Side-chain requirements of a minibinder against Hymenobacter VirK

The target was the VirK protein of Hymenobacter, or possibly one domain of it, with this sequence: MKKNIYLLAAGLTLSGISAFTTPAVDQGAEGSRIELLKLYQPPCTALTAQSVIKAKLAYRIADTVQAEYGFAVSIKFQSTRQGMTFSDGRVGEVTVKAKRDTLILSYPMAAIRHNALLKRPITCYFYLHRNTAPGRSTVIAKTGPVVFQECQ

Its binding site consisted of exposed β-strand edges and the loops around them. The starting design was a minibinder of 68 residues: MTANELLRALAEVLVARSPRQGGFYGATLNLYDDEGEEYRIAVPAITDDERREFFRLAAEVDRAKAAA

The predicted pose of the binder on its target:
């Protein structure tokens, strides 16, 4: 009895109470997308402090998506906690103006060195953002995880 | 107040304290709600005690979700 009530309440509670999690998937049905076209670092190579992640990305922003504060593409690194990522905003984000384009994003690992809260093996994502206010954004598309570990 | 409500309230306070432009050259801790809203917290803008408390609350949320 109490367990059944908890299951229903947990479902409704999760819907009504915001929790920080892995970003919700953007509505791909609206046509916004981001794709990893090429990774210049082999995926089986572990990253070091001297490594530079270099990626070619293609993005598309659906015509119906509007942004008073513009759009951006970013790289984010998975922390040891679900729903939390790290980045360096100076090098890890590129403002984009066109509704579709390709771009190169380069991220020197030295920019996030000394962060003991990074997940190992290093795991990153590429996000497409609609900026909603200064320092705030909504993720409207994302790639799957890119994991950098040695192949066995 | 639930651990989720405390975590969100703390995140909103820390976001409000974070510098936005010009001073945002260091690492950020980024958080996401279930609607995809991103909250960016400048790591230098939070104390070690606040960071530990934030991660403690996040762990409580994760355990509560795993138990459901």
């Amino acid at each position: 009895m109490k367990k059944n009530i908890y299951l229903l309440a947990a479902g409704l509670t999760l819907s009504g109470i915001s929790a920080f999690t892995t970003p919700a998937v953007d509505q791909g049905a609206e046509g916004s997308r981001i794709e990893l076209l090429k990774l210049y670092q082999p995926p089986c190579t572990a990253l070091t402090a001297q490594s530079v992640i270099k990626a070619k990305l293609a993005y598309r922003i659906a015509d119906t998506v509007q942004a008073e504060y513009g759009f951006a593409v970013s790289i984010k690194f998975q922390s040891t906690r679900q729903g939390m990522t790290f980045s360096d905003g100076r090098v890890g984000e590129v403002t984009v103006k066109a509704k579709r384009d390709t771009l190169i994003l380069s991220y020197p690992m030295a920019a996030i060195r000394h962060n003991a809260l990074l997940k190992r093996p290093i795991t990153c994502y590429f996000y497409l953002h609609r900026n909603t206010a200064p320092g705030r954004s909504t993720v409207i598309a994302k790639t799957g995880p890119v994991v950098f570990q040695e192949c066995q | 107040m639930t651990a989720n409500e405390l975590l969100r309230a703390l995140a909103e306070v820390l976001v409000a304290r974070s510098p936005r432009q010009g001073g945002f050259y260091g690492a950020t801790l980024n958080l996401y709600d279930d609607e995809g809203e991103e909250y960016r917290i400048a790591v230098p803008a939070i104390t070690d005690d606040e960071r530990r408390e934030f991660f403690r609350l996040a762990a409580e949320v994760d355990r509560a979700k795993a138990a459901a």

All structures and outcomes were computed rather than measured, so every effect on binding should be read as a prediction.

In the starting model, the binder's first strand paired through T28 and N30 with target S87 and T85, while its second paired through G36 and E38 with target V139 and S137. Binder L29 and L31, together with F54 and F55 of the second helix, gathered around target M84. Each round compared one mutation with the incumbent, the best design up to that point.

Round 1 tested Y32M in the binder's first strand, and I read the prediction as a loss for binding. The tyrosine had lain against target P23, T85, Y127 and V139 and formed a hydrogen bond to T85. Methionine has neither the flat ring nor the hydroxyl, which may explain the result, although the variant could not be placed reliably on the target. The starting design remained the incumbent.

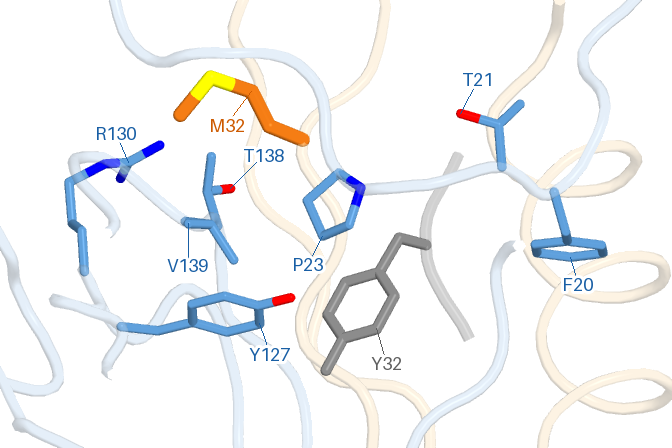
Binder Y32M near target P23, Y127 and V139, with the old side chain in gray, the new one in orange and target residues in blue. In every panel, a dashed line is a polar contact in that particular model; the description keeps to bonds found in a majority of the models.

In round 2, N30Q appeared to impair predicted binding severely. This first-strand asparagine had supplemented its backbone pairing with side-chain hydrogen bonds to target T85 and S87. An extra methylene could have moved the amide out of reach of those partners in this design, but no dependable pose was available to confirm it. Asparagine was kept.

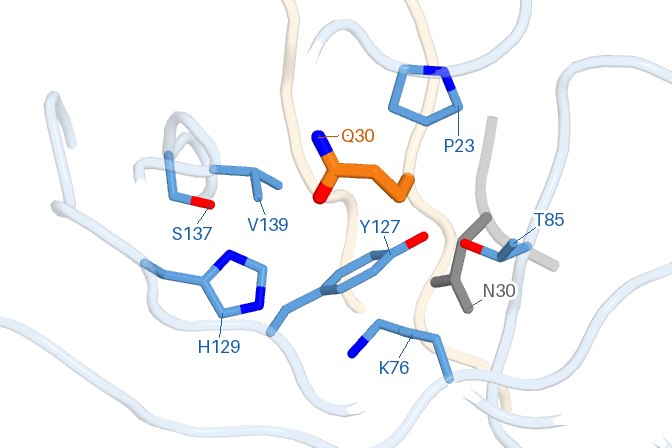
Binder N30Q with target K76, T85, Y127 and H129.

Relative to the incumbent, L31V in round 3 greatly strengthened the modelled association. Both side chains touched target M84 from the first strand, but the binder shifted with valine. Binder E12 gained a salt bridge to target R136, and binder E37 and Y39 settled against target T132 and R136, respectively. Binder Y25 left target R90, and binder T28 lost its side-chain bond to the backbone of target S87. Valine is smaller and favors strands, so it may have let the sheet seat better. L31V was carried forward.

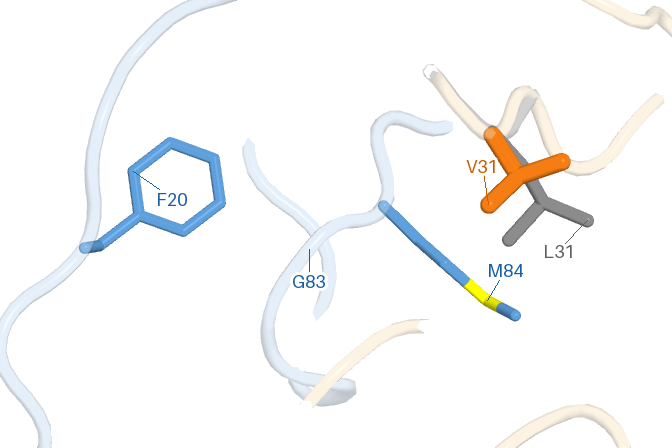
Binder L31V beside target F20, G83 and M84.

Round 4 placed R40S in the second strand, a large loss for binding in the prediction. Arginine had formed a salt bridge with target E93 and a backbone hydrogen bond with target G135. With serine, the binder adopted a different pose in which this position paired with target S137. A short, neutral side chain cannot replace the ion pair, which probably helped orient the binder. The mutation was discarded.

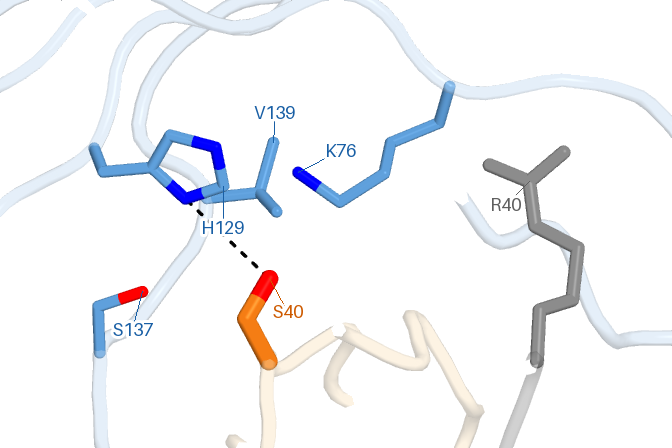
Binder R40S with target K76, H129, S137 and V139.

F54L, tested in the second helix in round 5, appeared to improve computed binding greatly. Leucine preserved the contact that phenylalanine had made with target M84. Elsewhere, binder E37 gained contact with target S137 and a hydrogen bond to the backbone of T138, while binder Y32 and D62 lost their respective links to target P23 and T21. The smaller aliphatic group may have fitted around the methionine more easily, allowing the second strand to settle. The incumbent became L31V+F54L.

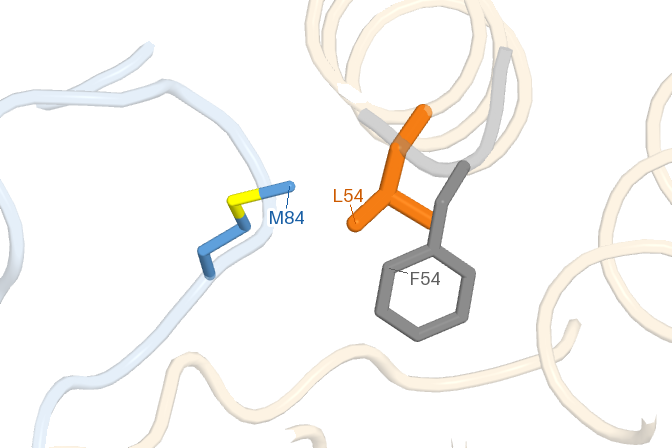
Binder F54L next to target M84.

In round 6, E37T left the predicted association about level with the incumbent's. The second-strand glutamate had formed hydrogen bonds with target T132 and T138, touched S137 and made a salt bridge with R136. Threonine merely rested against R136, and binder V15, N30 and Y39 also lost interactions. The contacts did not explain why this cost so little. Glutamate was retained.

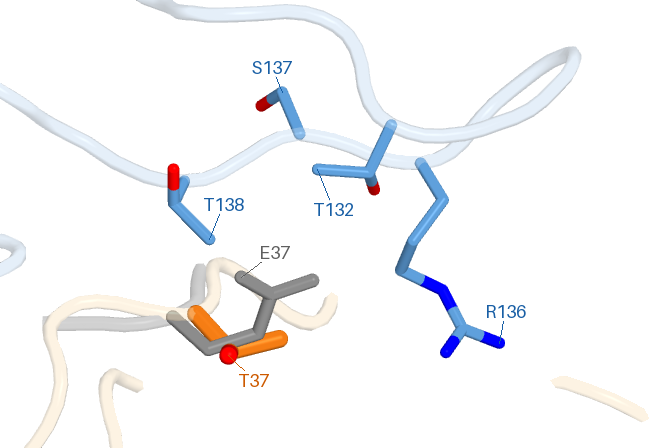
Binder E37T among target T132, R136, S137 and T138.

Round 7 introduced R56K into the second helix, and I took the prediction as a large loss for binding. Arginine had made no persistent contact with the target, and lysine preserved its charge, yet the variant yielded no trustworthy complex. The interface offered no explanation, and the incumbent stood.

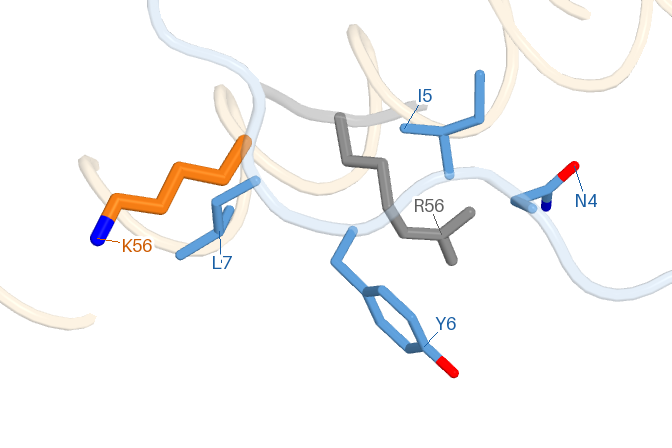
Binder R56K with target N4, I5, Y6 and L7.

In round 8, R63T appeared to impair modelled binding sharply. This arginine, farther along the same helix, had formed a hydrogen bond with target Q82. Threonine is much shorter and is less comfortable in a helix, so lost reach or local strain could have contributed. Its placement was too uncertain to distinguish these possibilities, and arginine stayed.

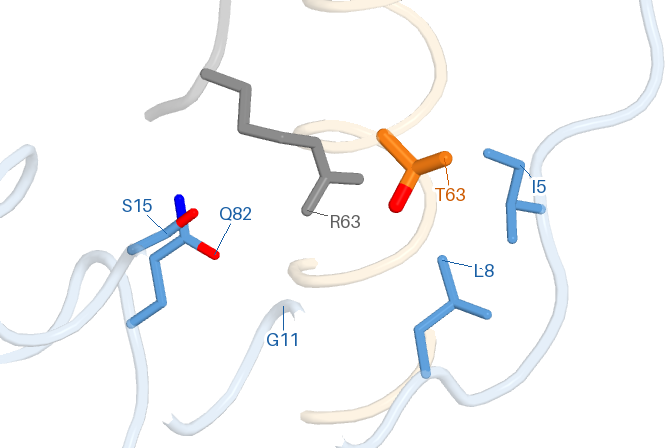
Binder R63T with target I5, L8, S15 and Q82.

Compared with the incumbent, R40A in round 9 greatly weakened the predicted association. Arginine had engaged target G135 and bridged to E93, despite lying near the like charge of target K76. Alanine gave no well-defined binding arrangement. Together with the serine result, this suggested that a long, positive side chain was worth any repulsion from the lysine. R40 was kept.

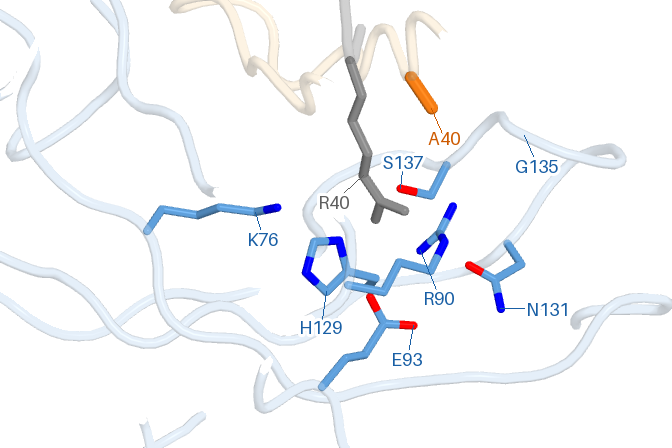
Binder R40A with target K76, E93 and G135.

Round 10 tested M1F at the binder's amino terminus, and the computed result was a heavy loss for binding. The methionine had no lasting partner on the target, and the phenylalanine variant could not be positioned with confidence. No contact accounted for the effect, and the mutation was dropped.

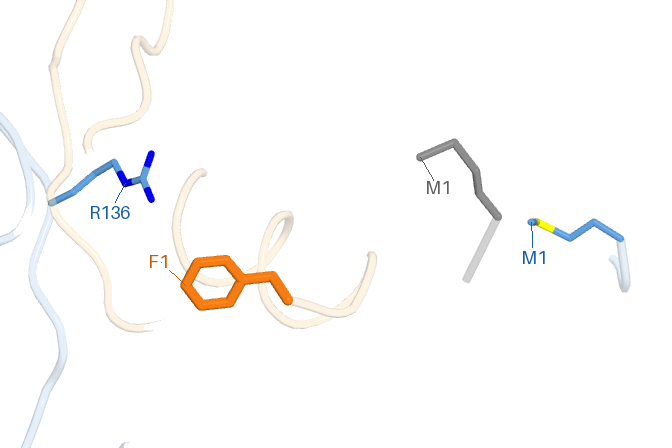
Binder M1F with the target's own M1 and R136.

Y32M, repeated in round 11 on L31V+F54L, appeared to have little effect on predicted binding. Tyrosine had contacted target T85, Y127 and V139, with a hydrogen bond to T85. Methionine kept only V139 among these partners but formed a backbone hydrogen bond with target G83. The contrast with round 1 suggested that the ring mattered less once the packing around target M84 had changed. The incumbent kept its tyrosine.

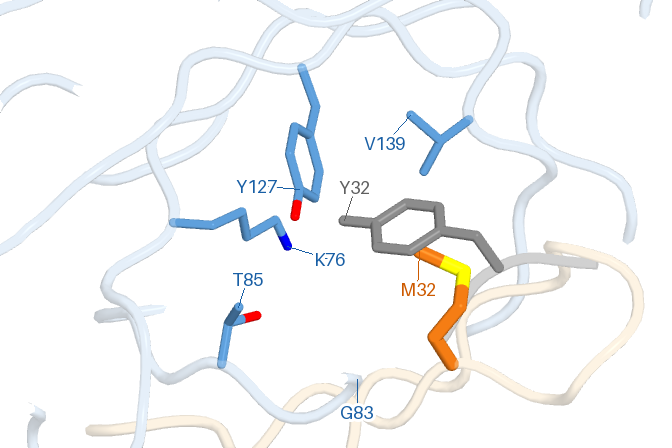
Binder Y32M with target G83, T85, Y127 and V139.

Relative to the incumbent, D62A in round 12 greatly weakened the modelled association. The second-helix aspartate had lain against target Q82 and G83 and formed a hydrogen bond with Q82, whereas alanine held no steady contact. The binder shifted, separating its Y32 and G36 from target V139 and its E37 from the backbone of target T138. I inferred that a polar anchor on this loop helped hold the strands in position. Aspartate was retained.

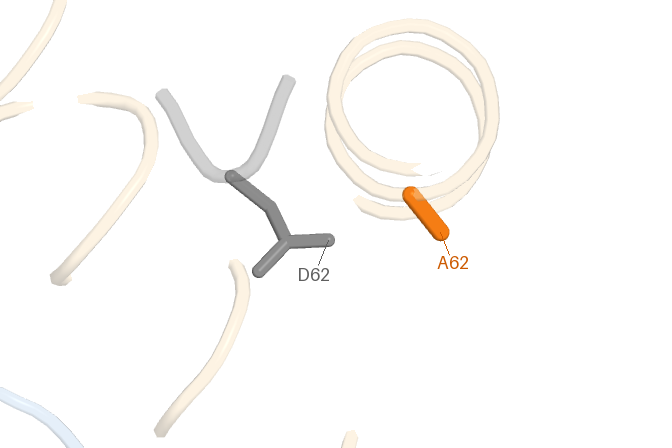
The binder's D62A mutation in close-up.

Round 13 tested E37D, which I read as a non-event for predicted binding. Aspartate kept the charge but, with its shorter reach, preserved only a hydrogen bond to target T138 from the glutamate's network. Binder E38 gained a hydrogen bond to target S137, perhaps in compensation, while binder N30 lost its side-chain bond to the backbone of target T85. As in round 6, the salt bridge to target R136 seemed dispensable, and the incumbent was unchanged.

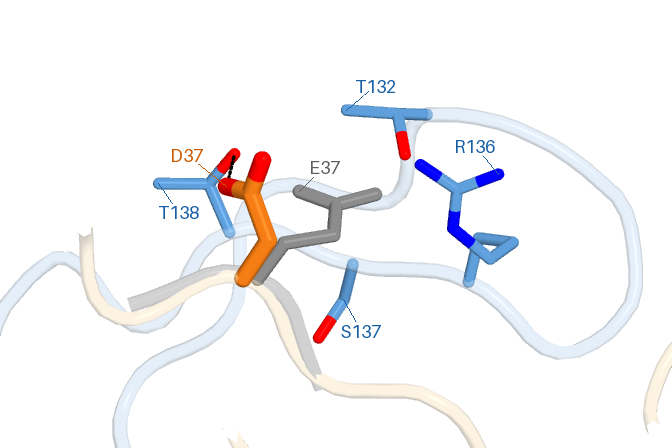
Binder E37D among target T132, R136, S137 and T138.

In round 14, A27P in the first strand appeared to improve computed binding. Alanine had touched target F86 and H114, and proline kept both while also reaching D88. Nearby, binder Y25 regained its contact with target R90 and formed a hydrogen bond to it. The proline ring adds nonpolar surface and restricts the backbone, which may have steadied the preceding loop. A27P was carried forward.

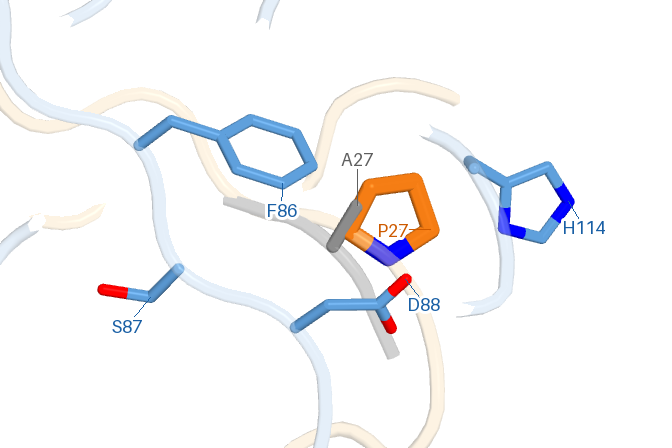
Binder A27P with target F86, S87, D88 and H114.

Against this incumbent, E37T in round 15 weakened the predicted association. Threonine only grazed target R136, S137 and T138, giving up the glutamate's hydrogen bonds and salt bridge. Binder R20 also parted from target P134, and binder R40 lost its backbone bond to target G135. Since the same mutation had been tolerated in round 6, the glutamate's value apparently depended on the surrounding design. The mutation was rejected.

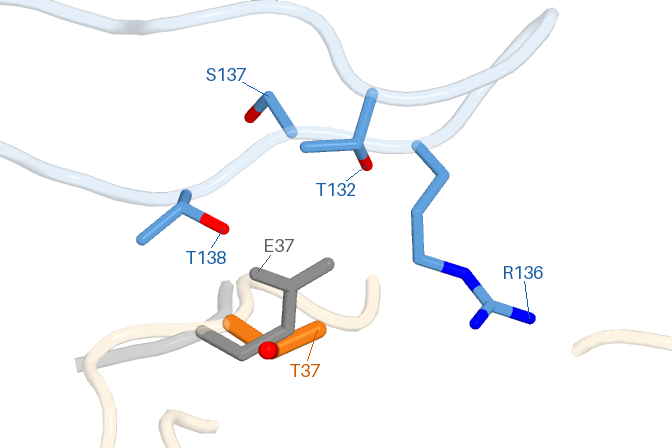
Binder E37T beside target T132, R136, S137 and T138.

Round 16 returned to N30Q, and the prediction was essentially neutral for binding. Glutamine kept the backbone pairing with target T85 and the hydrogen bonds to T85 and S87, while also reaching target K76 and the backbone of F86. Binder V43 gained contact with target L117, and binder P27 lost target H114. Unlike the starting design, this one seemed able to accommodate the longer amide, but asparagine was kept.

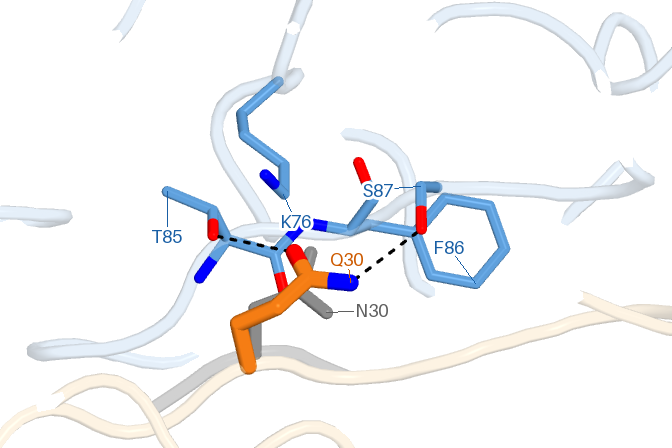
Binder N30Q with target K76, T85, F86 and S87.

The best design overall was A27P+L31V+F54L, which had a confidently modelled interface and ranked far above the start in predicted binding: MTANELLRALAEVLVARSPRQGGFYGPTLNVYDDEGEEYRIAVPAITDDERRELFRLAAEVDRAKAAA

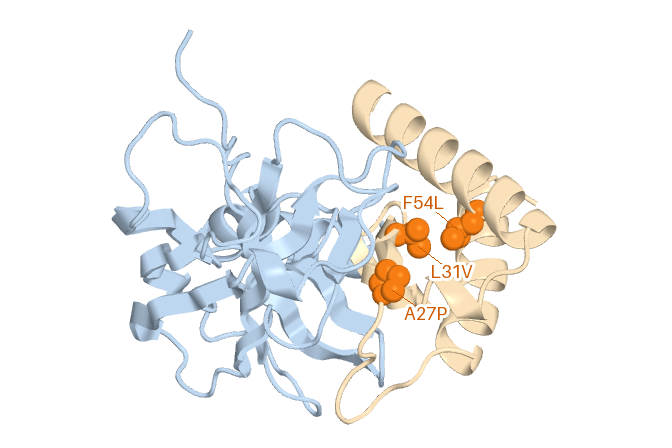
The whole final complex, with the target in pale blue, the binder in pale orange and the side chains of A27P+L31V+F54L as orange spheres.

Taken together, the predictions favored a binder whose strands paired with target T85 and S87 on one side and S137 and V139 on the other. Around target M84, they preferred compact aliphatic side chains, with valine over leucine at binder position 31 and leucine over phenylalanine at 54. Proline suited binder position 27, against target F86, D88 and H114. The favored polar anchors were binder R40, reaching target E93, and binder D62 and R63, engaging target Q82, and every shortening tried at these positions was costly.

Binder N30, Y32 and E37 tolerated substitution in some backgrounds, but no replacement bettered them, so a short amide, an aromatic ring and a long acid remained the safer choices. The predictions also argued against M1F and R56K in the binder, a reminder that a position without steady target contacts was not necessarily free to change.